# Reading a Minibinder Against KlcA, One Mutation at a Time

The target is the antirestriction protein KlcA from Xenorhabdus, perhaps one domain of it, and the binder is a 94-residue minibinder.

Target sequence: MLSGIEPITKKEIRYDRMLAFLPRHFGHYFMNAETYLYNWMDRYAEDYNGDSYSYYELSNQSILICPDSGYSLWSENGSSFKDLSPEQVGITATLFLLNHFIFKTYEQEPKMSEQFSQKYEGLMDYGAGLGQEIWTPIRALID

Starting binder sequence: DDRIALLLNIDRVVRKAIRSYNKEHGMPSSARIAFEEEFADELSELFEEAEDFDDPDELFERLEEILERLFRKYGIDSDFFDEFIDRLERHFRR

Structure prediction before any mutation:
Amino acid sequence: MLSGIEPITKKEIRYDRMLAFLPRHFGHYFMNAETYLYNWMDRYAEDYNGDSYSYYELSNQSILICPDSGYSLWSENGSSFKDLSPEQVGITATLFLLNHFIFKTYEQEPKMSEQFSQKYEGLMDYGAGLGQEIWTPIRALID
Amino acid sequence: DDRIALLLNIDRVVRKAIRSYNKEHGMPSSARIAFEEEFADELSELFEEAEDFDDPDELFERLEEILERLFRKYGIDSDFFDEFIDRLERHFRR
Repeated sequence: MLSGIEPITKKEIRYDRMLAFLPRHFGHYFMNAETYLYNWMDRYAEDYNGDSYSYYELSNQSILICPDSGYSLWSENGSSFKDLSPEQVGITATLFLLNHFIFKTYEQEPKMSEQFSQKYEGLMDYGAGLGQEIWTPIRALID
Repeated sequence: DDRIALLLNIDRVVRKAIRSYNKEHGMPSSARIAFEEEFADELSELFEEAEDFDDPDELFERLEEILERLFRKYGIDSDFFDEFIDRLERHFRR
């Protein structure tokens, strides 16, 4: 165990606070974020036909959005993995979501883009801390 | 808070409608995705305009203009548009 490295924890957003989650983290893009997530899941999650989502804020100021179910995923880089857990799917989808908004905001809203980059790196750190068995498929899908 | 909830619900209702249309009429997935992204962009702009939330009738007129333009752009049947707009008005203006 590496002493001196604080574990990254996640806190589930309560139902009565979920309305504010997307505007807090995506600003005026909050509807775009929801649209992108749903279309990403439609395309890359096998047998996906809608789901319920849980929202998390991480202790390093990042975020995570997880479906209730696990799915098999594929990505445009040719990677494919069967039966990933809800958390593995959530980390993958949230990383793609954040990356999309990094580049959407890069030229016109560079401060917002930097905030998305910091969240992306924070979620990468969280995922890497879950252990190689959990992290390796996620890392391969986003490569 | 109330206008965040309103816009999210409008976006979700419109997304559901376009996906239902796609199932019935075979709209290409790329066209459906482009529609949904363009509508979300329009709603993002409305959210940033403070005056759009001073008058509910003005908000609905803006939404109708946006939806009419997008339905026409993507070739969505005018009867479907008319029925959807009537349903949207009844649902959200009450």

Everything below is computed, not measured: the structures are modelled, and the effect of each sequence change is inferred from how a structure prediction model scores the interface.

In the starting model, two binder helices lie against the target. Helix 1 brings I4 and L8 to the target's F30, with I4 also touching P23, while L7 meets M31. Further along, D11, R12, R15 and R19 face a polar stretch of the target containing E34, T35, Y38, N39 and D42. Helix 2 adds R32 and E36 at the target's N39, A40 at N32, D41 at N32 and K104, L43 at M31, and S44, F47 and E48 around H28. Each mutant below is compared with the reference, the best design so far, which at first is this starting design.

1. E48 sits on helix 2 of the binder, against the target's H28. What happens when its negative charge becomes positive, in E48R? The mutation is predicted to be neutral, so the reference keeps E48. The glutamate packs on H28. The arginine does too, and adds a salt bridge with the target's E109. Opposite charges attract, yet the calculation gives this extra contact no visible credit, and the contacts don't say why.

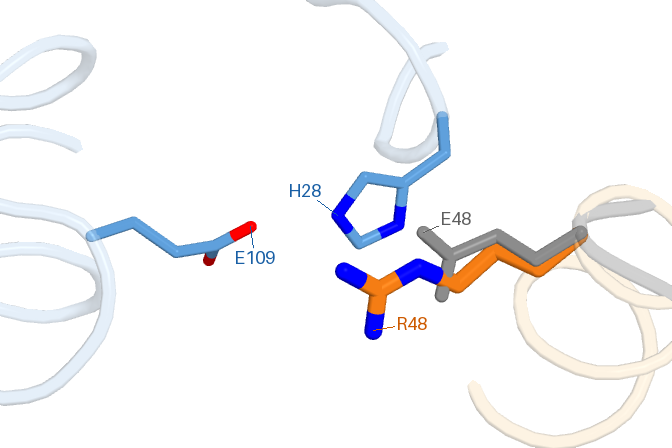
The E48R mutation near the target's H28 and E109, with the old side chain in gray, the new one in orange and the target's residues in blue. Here and below, any dashes link polar atoms that lie close in one sampled model; a bond that most other predictions lack is treated as absent in the text.

2. I4, on helix 1, rests on the target's P23 and F30. Would the slightly smaller valine of I4V serve as well there? The calculation favors this mutant, and V4 enters the reference. Valine touches the same two residues, and the binder's A40 now also reaches the target's M31. Both side chains are greasy, which suits these nonpolar neighbors; the smaller one may simply fit better, though the contacts alone don't prove it.

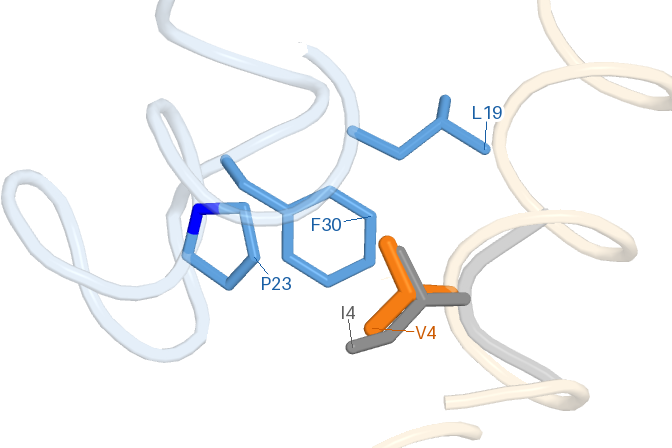
The I4V mutation beside the target's L19, P23 and F30.

3. Stay at the same place, where V4 now touches the target's P23 and F30. What if the side chain carries a positive charge, as in V4K? This mutation is predicted to be strongly deleterious, and the reference keeps V4. The valine's contacts have no dependable replacement, because the model cannot place the mutant with confidence. A likely reason is that a charged lysine is a poor partner for a proline and a phenylalanine.

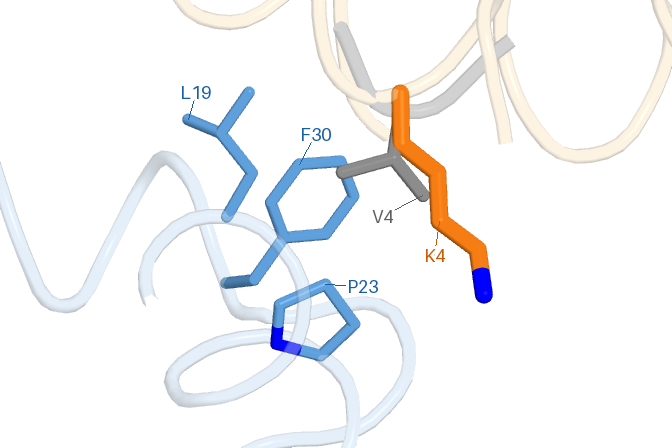
The V4K mutation beside the target's L19, P23 and F30.

4. Now consider two mutations together, R19K/A40I. On helix 1, R19 bonds to the target's N39 and D42; on helix 2, the small A40 touches M31 and N32. Does a different positive charge plus a bulkier greasy residue help? The pair is disfavored by the calculation, and the reference is unchanged. K19 keeps the salt bridge with D42 but loses the hydrogen bond to N39. I40 gains contact with T35, yet the binder's D41 loses both N32 and K104, and R15 trades its salt bridge with E34 for one with D42. The lost polar contacts may outweigh the added packing, but the pair doesn't show which mutation is responsible.

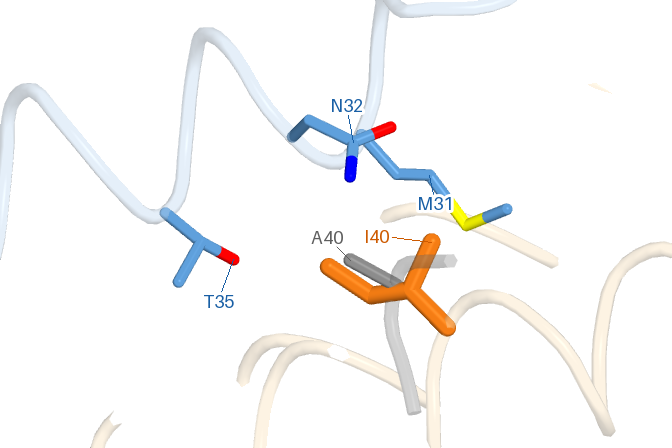
The A40I mutation, from the R19K/A40I mutant, near the target's M31, N32 and T35.

5. E36, on helix 2, hydrogen-bonds to the target's N39. Can the shorter, uncharged threonine of E36T do its job? The change is predicted to be harmless, neither gain nor loss, and E36 stays in the reference. T36 also hydrogen-bonds to N39. Around it, the binder's R32 picks up a salt bridge with D42, while R19 loses its hydrogen bond to N39 and A40 its contact with M31. Since N39 is uncharged, a polar side chain may be all that is needed here.

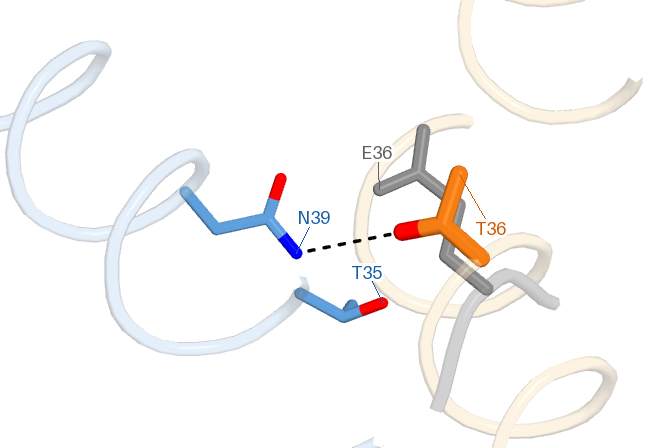
The E36T mutation near the target's T35 and N39.

6. L7 lies in helix 1 and packs on the target's M31. Proline is nonpolar too, so what becomes of the interface with L7P? It is predicted to be severely harmful, and the reference keeps L7. No trustworthy placement remains in which P7 could replace the leucine's contact. Proline disrupts helices when placed within them, so the damage probably reaches the shape of helix 1 as well as this one contact.

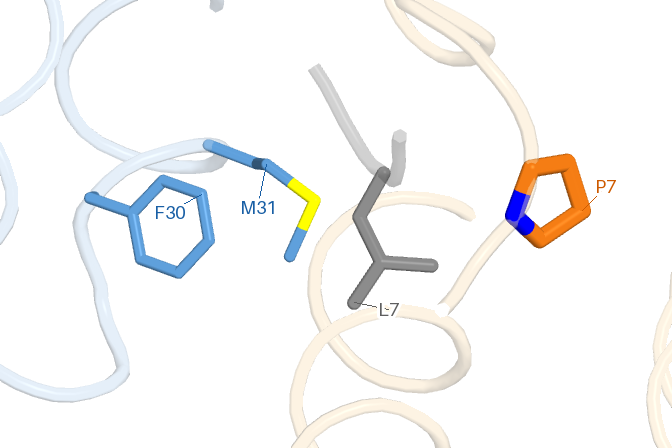
The L7P mutation laid onto the earlier design's pose, near the target's F30 and M31.

7. A40 is a small residue on helix 2, touching the target's M31 and N32. Is there room for a large aromatic ring, as in A40Y? The calculation strongly disfavors this mutant, so alanine remains in the reference. The modest contacts of A40 give way to a model with no reliable pose. Tyrosine is far bulkier than alanine, and the likeliest reading is that the closely packed helix cannot accommodate it.

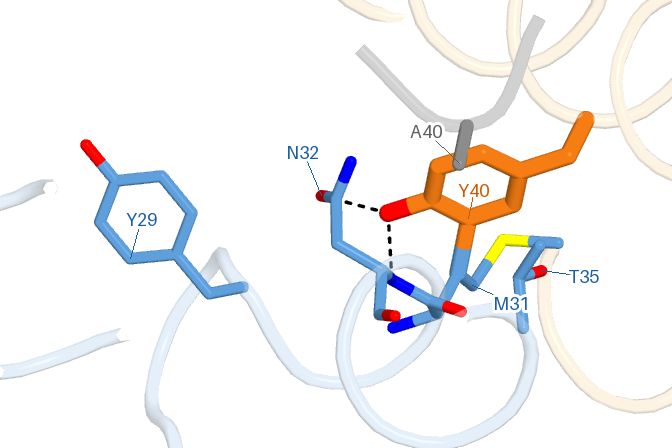
The A40Y mutation near the target's Y29, M31, N32 and T35.

8. Two more mutations arrive together, A5E/L43M. A5, on helix 1, only grazes the target's L19; L43, on helix 2, packs on M31. Could a longer residue at each place improve the grip? The pair is predicted to be deleterious, and the reference stands. E5 makes fuller contact with L19, M43 still packs on M31, and the binder's L7 gains F30. On contacts alone this looks like an improvement, so they don't explain the result. One possibility is that a charged glutamate is costly beside a greasy leucine, but the two mutations aren't separated.

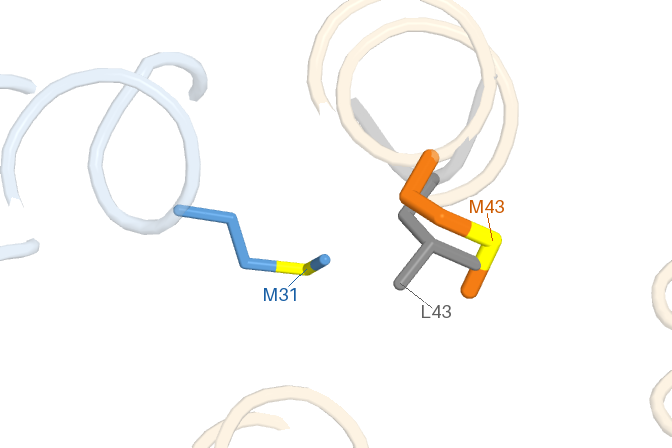
The L43M mutation, from the A5E/L43M mutant, near the target's M31.

9. R15, on helix 1, forms a salt bridge with the target's E34, hydrogen-bonds to T35 and packs on Y38. E36, on helix 2, hydrogen-bonds to N39. What if the positive charge leaves one position and appears at the other, in R15Q/E36R? This mutant is predicted to be badly harmful, and the reference holds. Neither new side chain has a pose to rely on. Losing the charge that pairs with E34 probably contributes, though the combination cannot divide the blame.

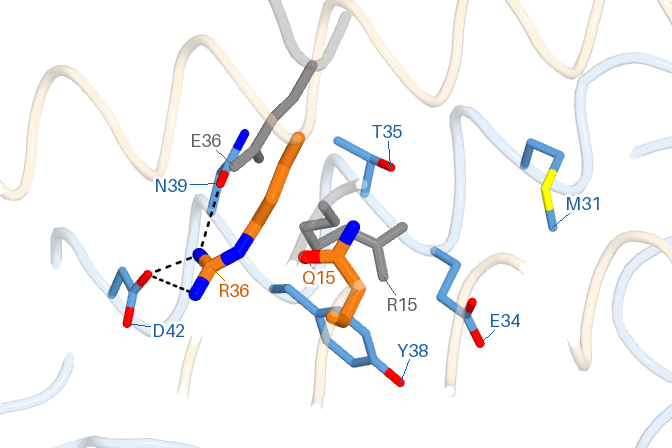
The R15Q/E36R mutations near the target's M31, E34, T35, Y38, N39 and D42.

10. Return to L7 and its contact with the target's M31. Valine is also greasy, only smaller; is L7V a gentle change? The calculation disfavors it heavily, and leucine stays in the reference. V7 touches both F30 and M31, so its own contacts look sound. Elsewhere, the binder's F47 no longer packs on H28, and S44 loses its hydrogen bond to that residue, although E48 gains one. Valine may be too small to fill the space leucine occupies, but the contacts explain so large a drop only in part.

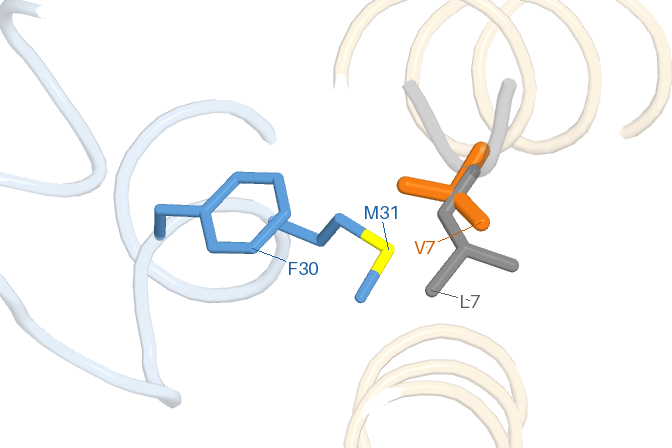
The L7V mutation near the target's F30 and M31.

11. Now R15Q by itself. Can an uncharged, polar glutamine stand in for the arginine that meets the target's E34, T35 and Y38? The mutation is predicted to be harmful, and R15 remains in the reference. Q15 keeps the hydrogen bond to T35 but loses the salt bridge with E34 and the packing on Y38; the binder's A40 also lets go of M31. Glutamine has no charge to offer the negative E34, which plausibly accounts for much of the loss.

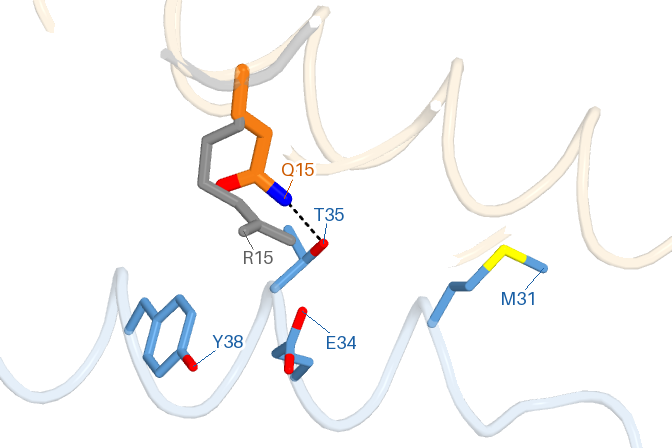
The R15Q mutation near the target's M31, E34, T35 and Y38.

12. The same swap can be asked of helix 2, where R32 hydrogen-bonds to the target's N39. Does R32Q, which is still polar, hold on? The mutant is disfavored by the calculation, so the reference keeps R32. Q32 shows no lasting contact with the target. Glutamine is shorter than arginine and uncharged, so it may fail to reach N39, and it has less to offer the nearby acidic D42.

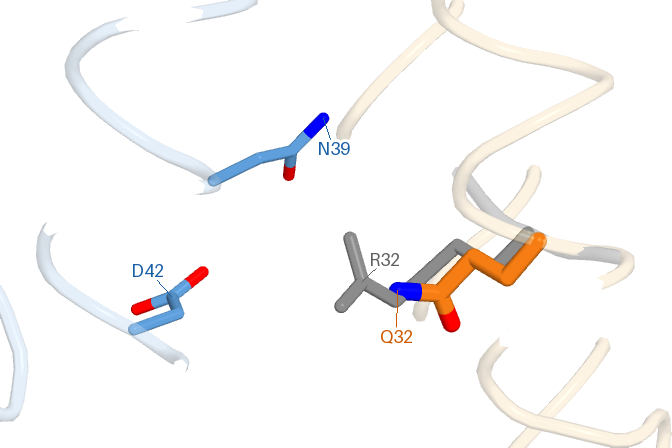
The R32Q mutation near the target's N39 and D42.

13. On helix 2, I33 packs on the target's N39, and F47 packs on H28 and F30. What follows from I33L/F47Q, which reshapes one greasy residue and makes the other polar? The pair is predicted to be strongly deleterious, and the reference is untouched. No confident placement survives for either new side chain. Replacing an aromatic ring beside F30 with a polar glutamine is a probable cause, but the share due to I33L is unknown.

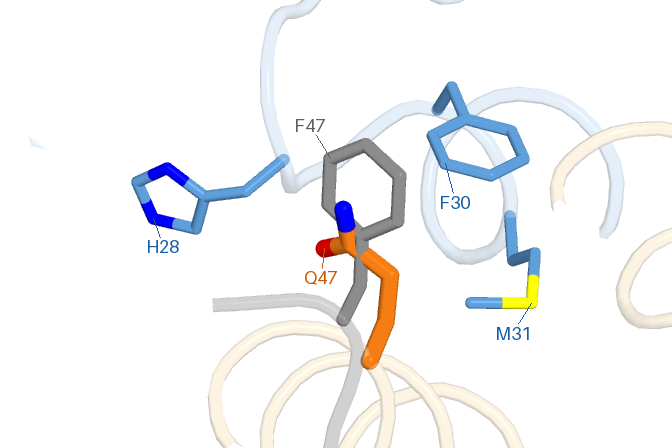
The F47Q mutation, from the I33L/F47Q mutant, near the target's H28, F30 and M31.

14. I33 still faces the target's N39, and E48 still packs on H28. How does I33V/E48R fare, with a trimmed greasy residue and a reversed charge? The pair is predicted to be beneficial, and both V33 and R48 join the reference. V33 packs on N39 as before, and R48 on H28, while the binder's A40 loses its touch on M31. No new contact explains the gain. E48R alone was neutral in an earlier background, which may point towards I33V, but that mutation hasn't been tested by itself.

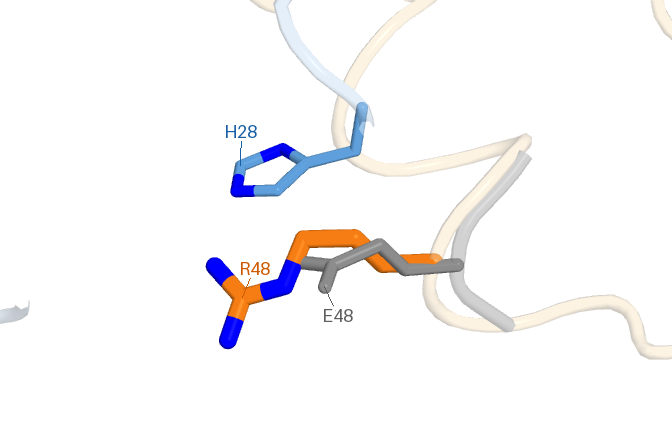
The E48R mutation, from the I33V/E48R mutant, near the target's H28.

15. R19 hydrogen-bonds to the target's N39 and forms a salt bridge with D42. Could a greasy side chain do well here, as in R19I? It is predicted to be harmful, and R19 stays in the reference. I19 finds no stable contact with the target. An isoleucine can neither pair with the charge of D42 nor hydrogen-bond to N39 through its side chain, which fits the loss.

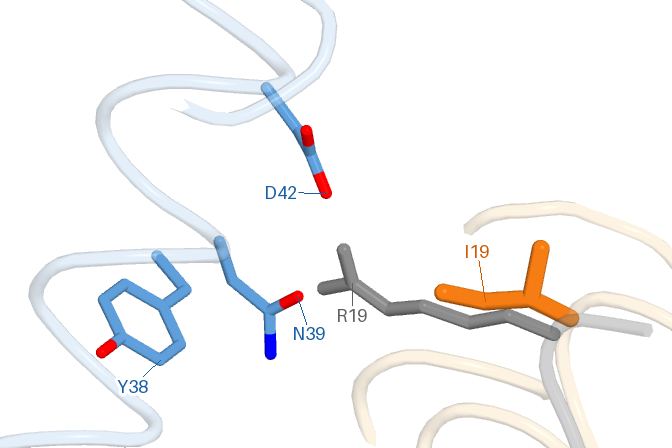
The R19I mutation near the target's Y38, N39 and D42.

16. D11, on helix 1, packs on the target's M31 and hydrogen-bonds to T35, but its negative charge lies close to that of E34. What does D11L do by giving up both charge and hydrogen bond? The calculation favors the mutant, and L11 enters the reference. The leucine still packs on M31, while the binder's R15 loses its hydrogen bond to T35. Removing the repulsion from E34 and setting a greasy side chain on M31 plausibly repay the lost polar contacts.

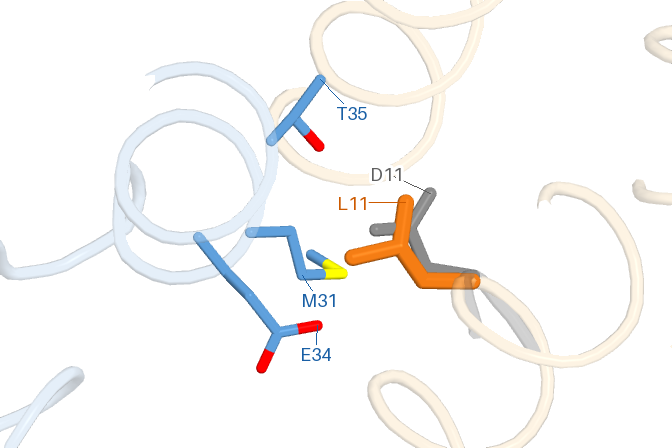
The D11L mutation near the target's M31, E34 and T35.

The last reference is the overall best design. It carries I4V, D11L, I33V and E48R, and is predicted to be far better than the starting design, with an interface modelled confidently.

Final binder sequence: DDRVALLLNILRVVRKAIRSYNKEHGMPSSARVAFEEEFADELSELFREAEDFDDPDELFERLEEILERLFRKYGIDSDFFDEFIDRLERHFRR

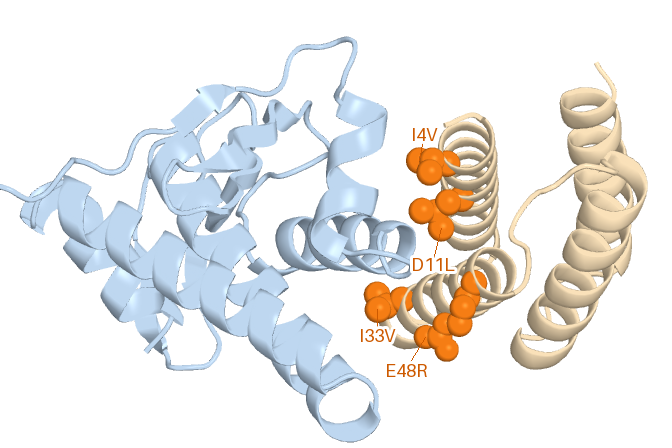
The whole final complex, with the target in pale blue, the binder in pale orange, and the side chains that differ from the start as orange spheres.

What, then, does this target want from a binder? The predictions favor a greasy patch beside a charged one. Around the target's P23, F30 and M31, positions 4, 7, 11, 43 and 47 carry nonpolar side chains. Valine does well at 4, where lysine is strongly disfavored. Position 7 wants leucine: neither valine nor proline is tolerated. Leucine is favored over aspartate at 11. Position 47 probably needs its phenylalanine, though glutamine there was tried only alongside I33L.

Around the target's E34, N39 and D42, the predictions favor arginine at 15, 19 and 32. Glutamine falls short at 15 and 32, as does isoleucine at 19. Position 36 is more forgiving, since glutamate and threonine do equally well. Position 40 should stay small: tyrosine is strongly disfavored, and isoleucine did poorly in company with R19K. At 48, arginine is at least harmless, and valine at 33 is promising but not isolated.

What to avoid, then, is charge against the greasy patch, negative charge near E34, proline within helix 1 and bulk at position 40. A further caution is that counting contacts is not enough, because some mutants keep or gain them and are still predicted to be worse. Whether any of these designs truly binds remains to be tested.